# A helical minibinder against translation initiation factor IF-2

The surface this binder covers is a patch of strands and adjoining loops on translation initiation factor IF-2, from a marine sediment metagenome. It mixes exposed aromatic rings with charged side chains and accessible backbone. The target sequence may represent just one domain of the protein.

Target sequence: MGIRHYNIIYNLVDDVDKALKGMLEPSYVEVIDGRAEVRAIFSAGRKEKAAGVHVTEGKATRGVSTRLRRGEQVVVESVVSSLRRFKDNVKEVSAGYECGVVIEDFNEFQVGDILEFFRREKAS

The starting design has 66 residues and forms two helices joined by a loop.

Starting design: HMSREEQLARTERLLSEVRRSLADVRALQRAGGHSGEEAAFLAFEERGDERYIAELKRRRARLRAQ

This is the structural model for those sequences.
Amino acid sequence: MGIRHYNIIYNLVDDVDKALKGMLEPSYVEVIDGRAEVRAIFSAGRKEKAAGVHVTEGKATRGVSTRLRRGEQVVVESVVSSLRRFKDNVKEVSAGYECGVVIEDFNEFQVGDILEFFRREKAS
Amino acid sequence: HMSREEQLARTERLLSEVRRSLADVRALQRAGGHSGEEAAFLAFEERGDERYIAELKRRRARLRAQ
């Protein structure tokens, strides 16, 4: 279980300044739901691949944003389109378990890739 | 922050859950009717549950020794 942490009542002066800037352009923060490591690659359809992953921190969640890192490089940012345990589509998978992950419009997984699962939320 | 006793209780609950998960995947494997890719994915899940059980047993042993 990840702990979601954000500052909504700090530094009144800073908050006023950020609110004024937010009226011109919204500010967003990333909330990290979890991380997983790719350990296997499976076919999930005619041209679609699924990553068999081990969830290492927090949870993997269907429908959230995901960032795939290979070493220090960000290879893709997209959305988790499918999350699967055994034969079931599931909404989330906790750290410790393994699962199948499909990423929207991306199929070039490599063993050792790291997935970060995150959501963007308005700061104010 | 959890106490040692809370961590032990959580570890025991997780062991029970993962053992049930492993039994479920093995039941699916025995039922048959899987494509080659489905069978490979079930095997991946089975190995994962086995590793998680082993990790949780080690965690339990460490907590009991404290």

All structures and binding outcomes described here come from computer prediction, and none has been measured.

On the target, the strands contribute R39, A40, F42, S43, G52, V53, R84 and the stretch from G96 to G100, while the loops contribute R85, F86, K87 and A95. The binder's second helix makes most of the contacts, laying F41 and F44 against the strands and pointing E45 and D49 at the target's R85. Its first helix reaches the target's R85, F86 and Y97, and its connecting loop meets K87.

Each variant carries one mutation, chosen by a script, and is compared with the running best, which is at first the starting design. Mutated positions always belong to the binder.

## The central patch and its surroundings

With F to V at position 41, computed binding goes down sharply. In the starting design, this phenylalanine on the second helix rests against the target's F42, R84, F86, C99 and G100, linking the strands to the neighbouring loop. The valine variant cannot be placed on the target with confidence, so its contacts are unknown. Valine is hydrophobic too, but it probably lacks the reach to fill this space, and its branch next to the backbone suits a helix poorly.

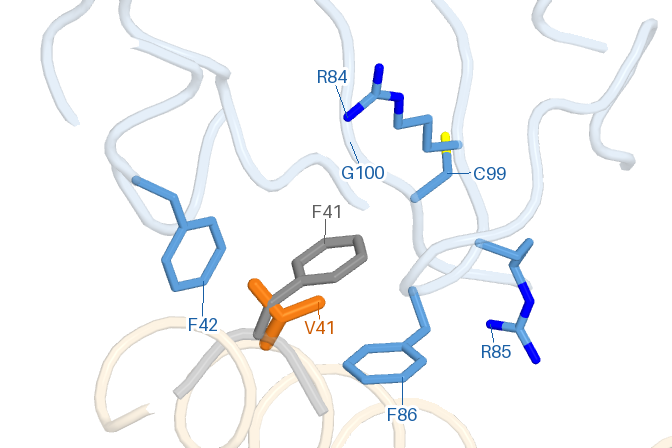
F to V at position 41 beside the target's F42, R84, R85, F86, C99 and G100, with the old side chain in gray, the new one in orange and target residues in blue. The close-ups each come from a single predicted structure, whose polar contacts are dashed; the description keeps to bonds found in a majority of the models.

Changing E to N at position 12 leaves computed binding essentially level. The position lies on the first helix, and neither side chain holds a lasting contact with the target. Removing a negative charge this far from the interface seems to matter little, and the starting design remains the running best.

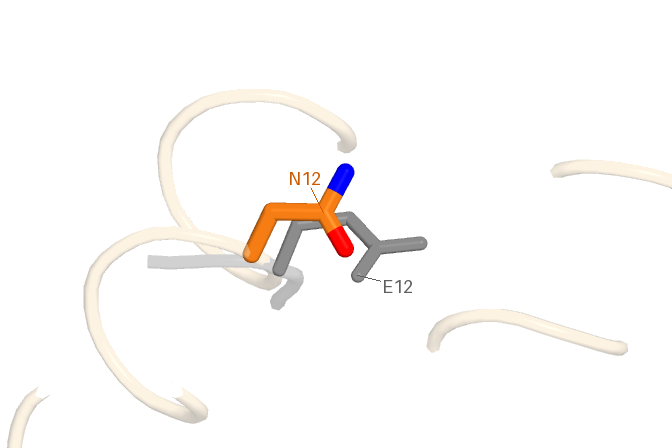
E to N at position 12, with no target residue near enough to be drawn.

The variant with R to A at position 51 is less likely to bind, by the model. This arginine on the second helix has mixed surroundings: it forms a salt bridge with the target's E98, but also lies near the target's R39, another positive charge. Alanine engages neither, and the binder's D49 now sits close to the similarly negative E98. The likely reading is that, in this design, the salt bridge is worth more than the repulsion from R39 costs.

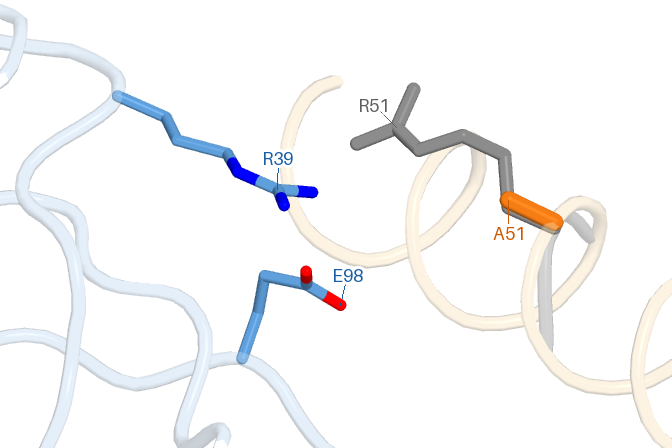
R to A at position 51, shown with the target's R39 and E98.

Computed binding goes up with H to N at position 34. In the loop between the helices, histidine makes a hydrogen bond to the target's K87, and asparagine makes one as well, so the contacts alone do not account for the gain. An amide oxygen is a good acceptor for a lysine, and asparagine readily adopts the backbone shapes found in turns, either of which might help. This variant becomes the running best, and N34 is carried forward.

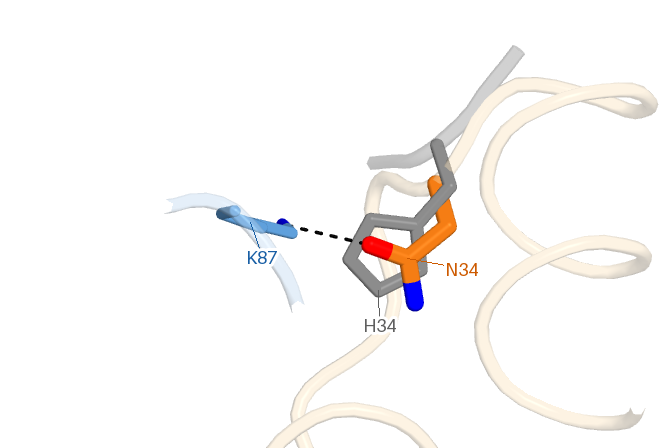
H to N at position 34, shown with the target's K87.

A to G at position 40 makes the design less likely to bind, by the model. The alanine's methyl group, on the second helix, lies against the ring of the target's F42, whereas glycine only grazes it. Glycine also makes a helix more flexible. The loss may therefore reflect both a thinner hydrophobic contact and a less stable helix right beside the binder's F41. Alanine stays.

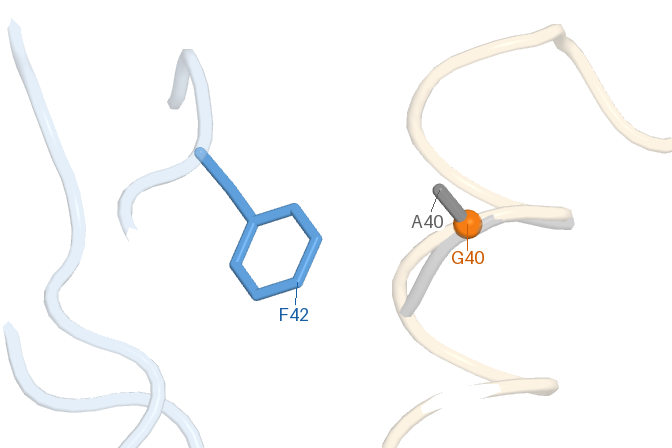
A to G at position 40, shown with the target's F42.

When the mutation is G to K at position 48, computed binding falls steeply. The glycine, further along the second helix, only brushes the target's E98, and the lysine variant has no reliable predicted placement. On charge alone, a lysine near a glutamate looks attractive. However, a glycine facing the target can mark a spot where the helix passes too close to leave room for a side chain, and crowding is a plausible explanation here.

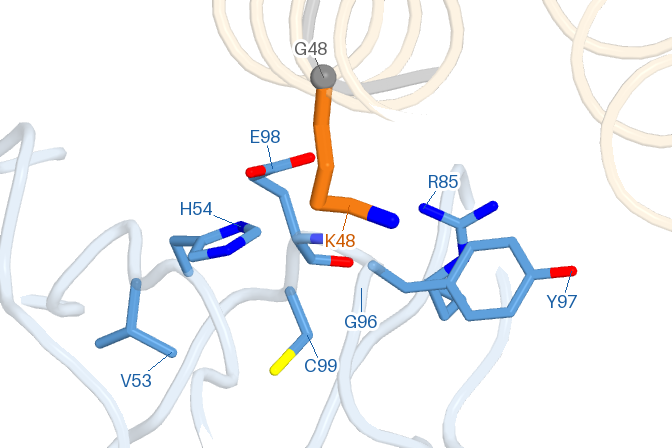
G to K at position 48, laid onto the earlier design's pose, with the target's V53, H54, R85 and G96 through C99.

## The outlying helix segments and the R85–F86 loop

L to I at position 63 makes no real difference to computed binding. The residue sits near the far end of the second helix and has no persistent contact with the target in either form. An exchange between hydrophobic side chains of equal size appears to be tolerated here, and the running best keeps its leucine.

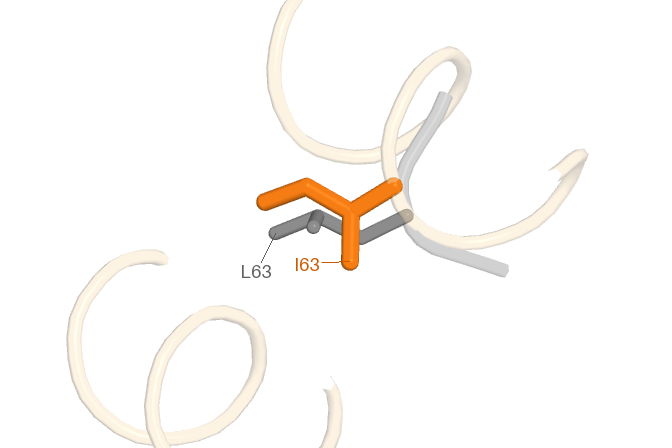
L to I at position 63, where no target residue is within drawing range.

With E to D at position 45, the design is much less likely to bind, by the model. From the second helix, the glutamate forms a salt bridge with the target's R85, makes a hydrogen bond to the backbone of F86 and lies against both residues. The aspartate variant yields no dependable model of the complex. Aspartate keeps the charge but is shorter by a methylene group, which suggests that the carboxylate needs its full reach to meet both the arginine and the loop backbone.

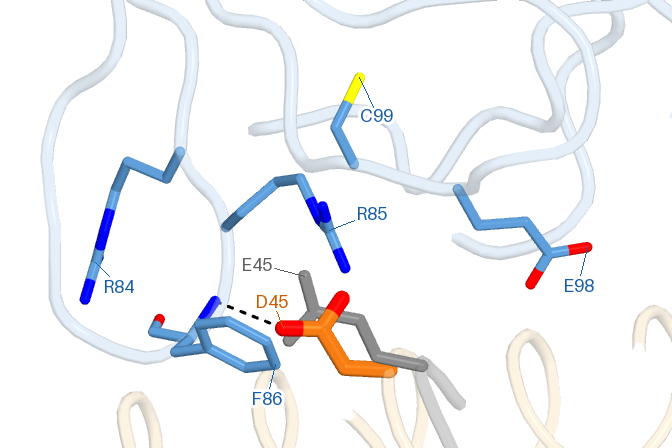
E to D at position 45, shown with the target's R84, R85, F86, E98 and C99.

E to N at position 12 comes up again, now in the design carrying N34, and computed binding holds steady. As before, neither residue on this part of the first helix keeps in touch with the target. The position seems indifferent to the swap in both backgrounds, and glutamate is retained.

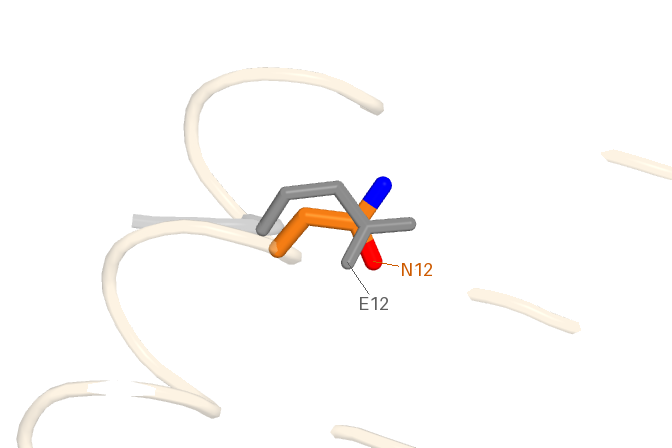
E to N at position 12 in the design carrying N34, with no target residue close enough to show.

## The edge around Y97 and E98

Computed binding goes up sharply with V to A at position 18. On the first helix, valine packs its side chain against the target's Y97. With alanine, the contact is instead a hydrogen bond from the binder's backbone to that tyrosine. The smaller residue may let Y97 come closer to the helix, and alanine also favors helical structure more than valine does.

Nearby contacts shift as well. The binder's R51 loses its salt bridge with the target's E98, its Y52 loses a hydrogen bond to the backbone of the target's A95, and its D49 ends up near the like charge of E98. Each looks unfavorable alone, so the gain probably comes from a better overall fit. This variant becomes the running best, carrying A18 and N34.

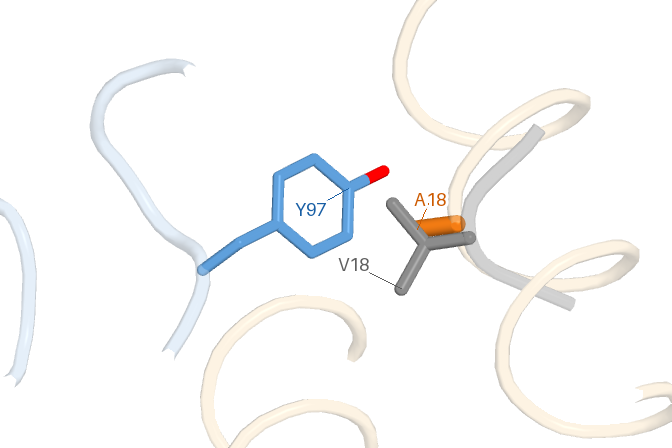
V to A at position 18, shown with the target's Y97.

R to W at position 51 sends computed binding down. In the running best, the arginine's only notable relationship with the target is its closeness to the positive R39. Tryptophan removes that repulsion and packs against the target's H54, so the contacts do not explain the decline. Possibly the bulky ring fits awkwardly at this polar margin of the site.

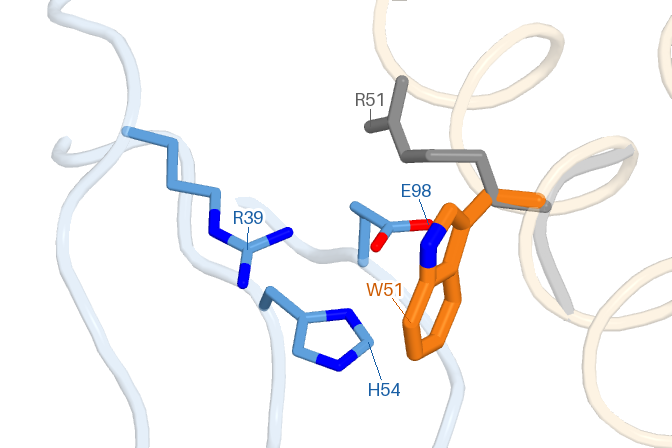
R to W at position 51, shown with the target's R39, H54 and E98.

For R to A at position 51, this time alongside A18, computed binding is about unchanged. The arginine near the target's R39 gives way to an alanine with no sustained contact. The same mutation lowers computed binding in the starting design, where the arginine pairs with the target's E98. That salt bridge is already absent from the running best, so there is presumably little left to lose. The effect of a mutation can depend on the design it is made in. R51 stays.

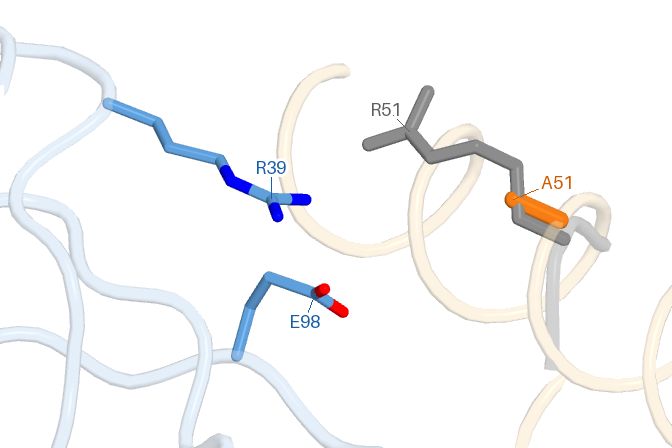
R to A at position 51 in the design carrying A18, shown with the target's R39 and E98.

A to R at position 18 leaves the design far less likely to bind, by the model. In place of alanine's backbone hydrogen bond to the target's Y97, arginine packs on that ring, donates a hydrogen bond to the backbone of G96 and forms a salt bridge with E98. Elsewhere, the binder's D24 and A40 gain contact with the target's F86 and F42 respectively, but its Y52 comes away from Y97.

The added contacts look appealing, yet the long side chain may be wedging into space that the binder's Y52 needs. Alanine outdoes both valine and arginine here, which points to a preference for a small residue.

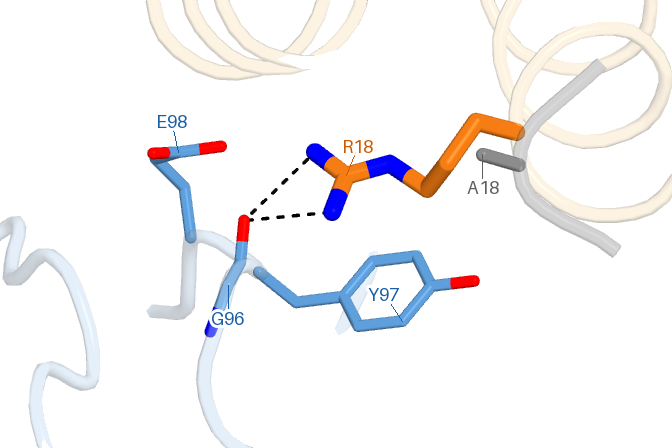
A to R at position 18, shown with the target's G96, Y97 and E98.

## The second helix from R85 to Y97

Computed binding goes down heavily with E to P at position 45. Proline cannot supply the glutamate's salt bridge to the target's R85 or its hydrogen bond to the backbone of F86, and the model finds no trustworthy arrangement of the two proteins. Proline also lacks the backbone NH needed in the middle of a helix, so it may distort the segment bearing the binder's F41 and F44. Together with the aspartate variant, this suggests a need for glutamate in particular.

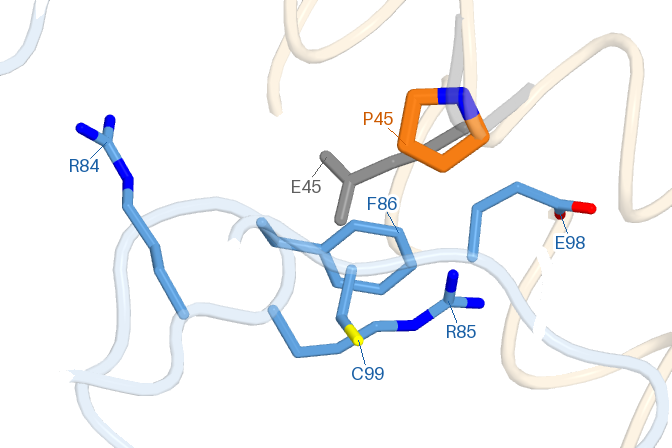
E to P at position 45, laid onto the earlier design's pose, with the target's R84, R85, F86, E98 and C99.

The variant with D to Y at position 49 is much less likely to bind, by the model. In the running best, this aspartate on the second helix forms a salt bridge with the target's R85 and packs on Y97, although it lies near the negative E98. Tyrosine keeps the Y97 contact, adds packing on F86 and offers R85 only a neutral hydrogen bond.

The binder's A40 gains contact with the target's F42, but its E45 also loses its salt bridge to R85. That arginine is thus left without its acidic partners, a loss that the extra aromatic packing apparently cannot repay.

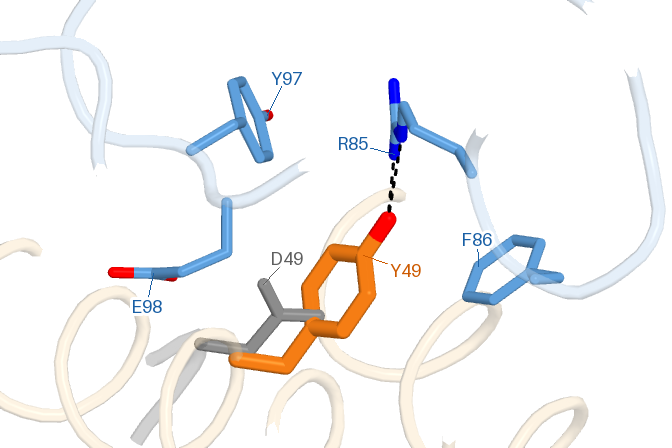
D to Y at position 49, shown with the target's R85, F86, Y97 and E98.

Y to E at position 52 brings computed binding down a long way. The tyrosine, on the second helix, covers the target's G96 and Y97. Glutamate still touches G96 but leaves Y97, while the binder's D24 picks up contact with the target's F86. A broad ring suits the flat surface offered by a glycine and a neighbouring tyrosine. Losing it is the likely cause, perhaps compounded by more negative charge near the binder's D49 and the target's E98.

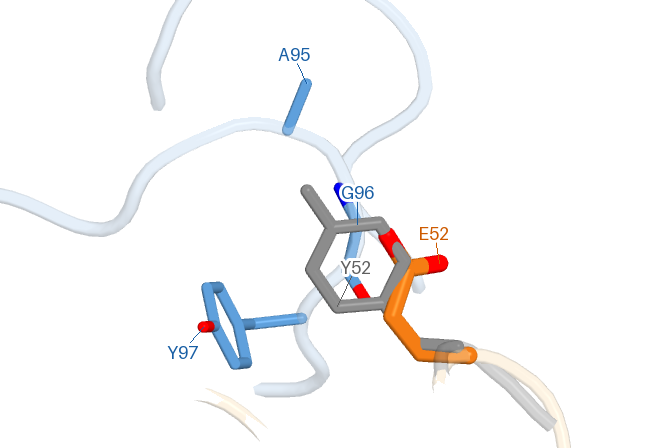
Y to E at position 52, shown with the target's A95, G96 and Y97.

## The strands around R39, F42 and S43

With F to L at position 41, the design is about as likely to bind as the running best, by the model. Leucine keeps the packing on the target's F42, R84 and G100, but no longer reaches F86 or C99. The binder's L42 and E45 also stop packing on F86, and E45 loses its salt bridge to R85. In exchange, the binder's A18, D24 and N34 pack on the target's Y97, F86 and K87 respectively.

These shifts seem to balance, which also shows that losing the E45 salt bridge is not always decisive. Leucine reaches further than valine and sits more comfortably in a helix, which may explain why it is tolerated. F41 is kept.

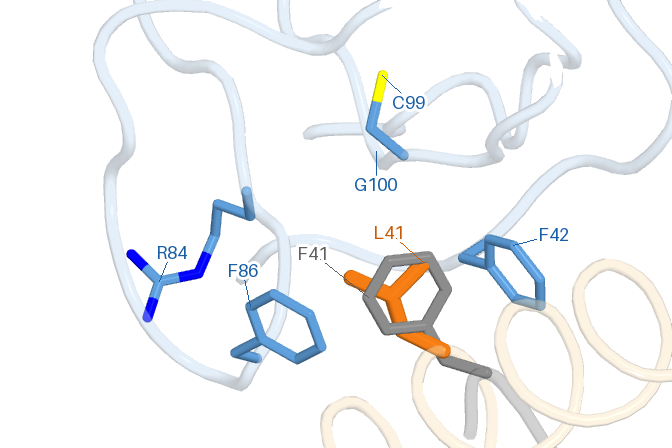
F to L at position 41, shown with the target's F42, R84, F86, C99 and G100.

Computed binding stays roughly where it is with R to I at position 51. Isoleucine removes the positive charge beside the target's R39 and establishes no stable contact of its own. This agrees with the alanine variant in the same background: the repulsion seems too mild for its removal to help. The running best is unchanged.

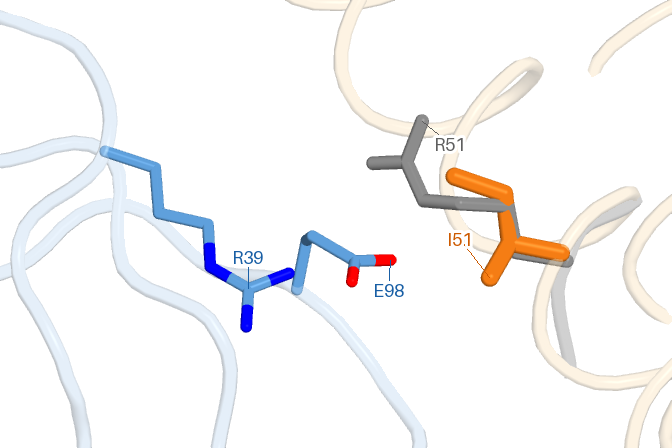
R to I at position 51, shown with the target's R39 and E98.

E to I at position 37 makes the design far less likely to bind, by the model. Near the start of the second helix, glutamate packs on the target's S43 and makes a hydrogen bond to its backbone. Isoleucine has no polar group for that bond and hardly reaches S43. The binder's F41 also loses its packing on the target's R84. The glutamate probably pins this end of the helix to the strand, helping to seat the hydrophobic contacts a turn further on.

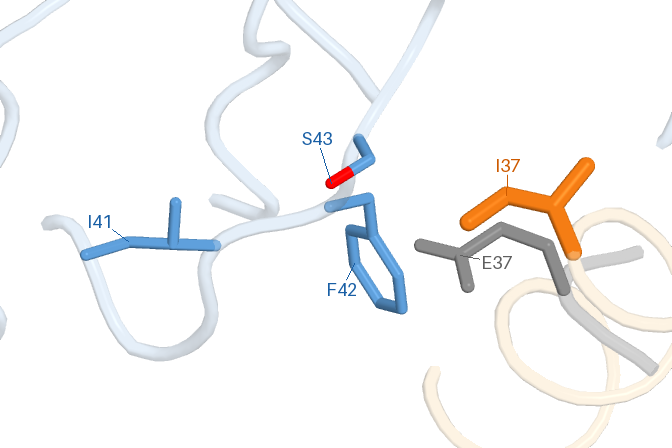
E to I at position 37, shown with the target's I41, F42 and S43.

## The resulting complex

The best design overall carries H to N at position 34 and V to A at position 18. By the model, it is far more likely to bind than the starting design, and its interface is predicted with confidence.

Final design: HMSREEQLARTERLLSEARRSLADVRALQRAGGNSGEEAAFLAFEERGDERYIAELKRRRARLRAQ

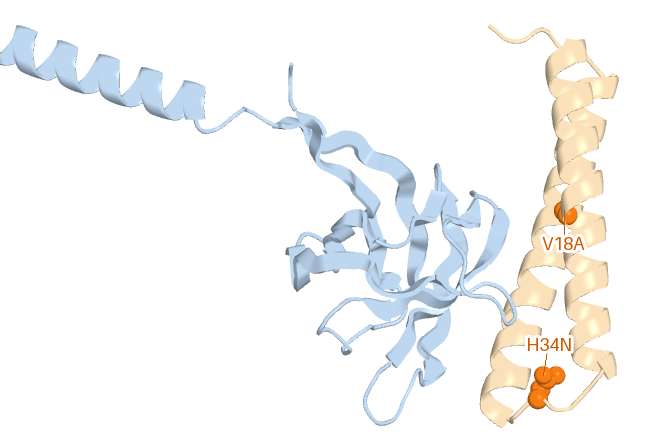
The whole final complex, with the target in pale blue, the binder in pale orange and the side chains that differ from the start as orange spheres.

## What this target wants from a binder

The predictions favor a large hydrophobic side chain at binder position 41, over the target's F42, R84 and G100. Phenylalanine and leucine both serve, while valine does not. They also favor tyrosine at position 52, covering the target's G96 and Y97. The binder's F44 spreads across the strands, and its V25, L28 and L42 gather around the target's F86, but these positions are not varied, so their importance is inferred from structure alone.

Around that packing, the predictions favor precisely placed polar groups: glutamate at position 37 for the backbone of the target's S43, glutamate at 45 for R85 and the backbone of F86, aspartate at 49 for R85, and asparagine at 34 for K87. Close to the target, they favor small residues, with alanine at 18 beside Y97, glycine over lysine at 48, and alanine over glycine at 40.

The changes to avoid, by the model, are added bulk at positions 18 and 48, a shorter acid or a proline at 45, hydrophobic or aromatic replacements for the acids at 37 and 49, and glutamate at 52. Position 51 accepts alanine or isoleucine once its salt bridge is gone, though not tryptophan, and positions 12 and 63 tolerate the swaps tried. Throughout, extra contacts are a poor guide to computed binding, and the fit of the surrounding interface appears to matter more.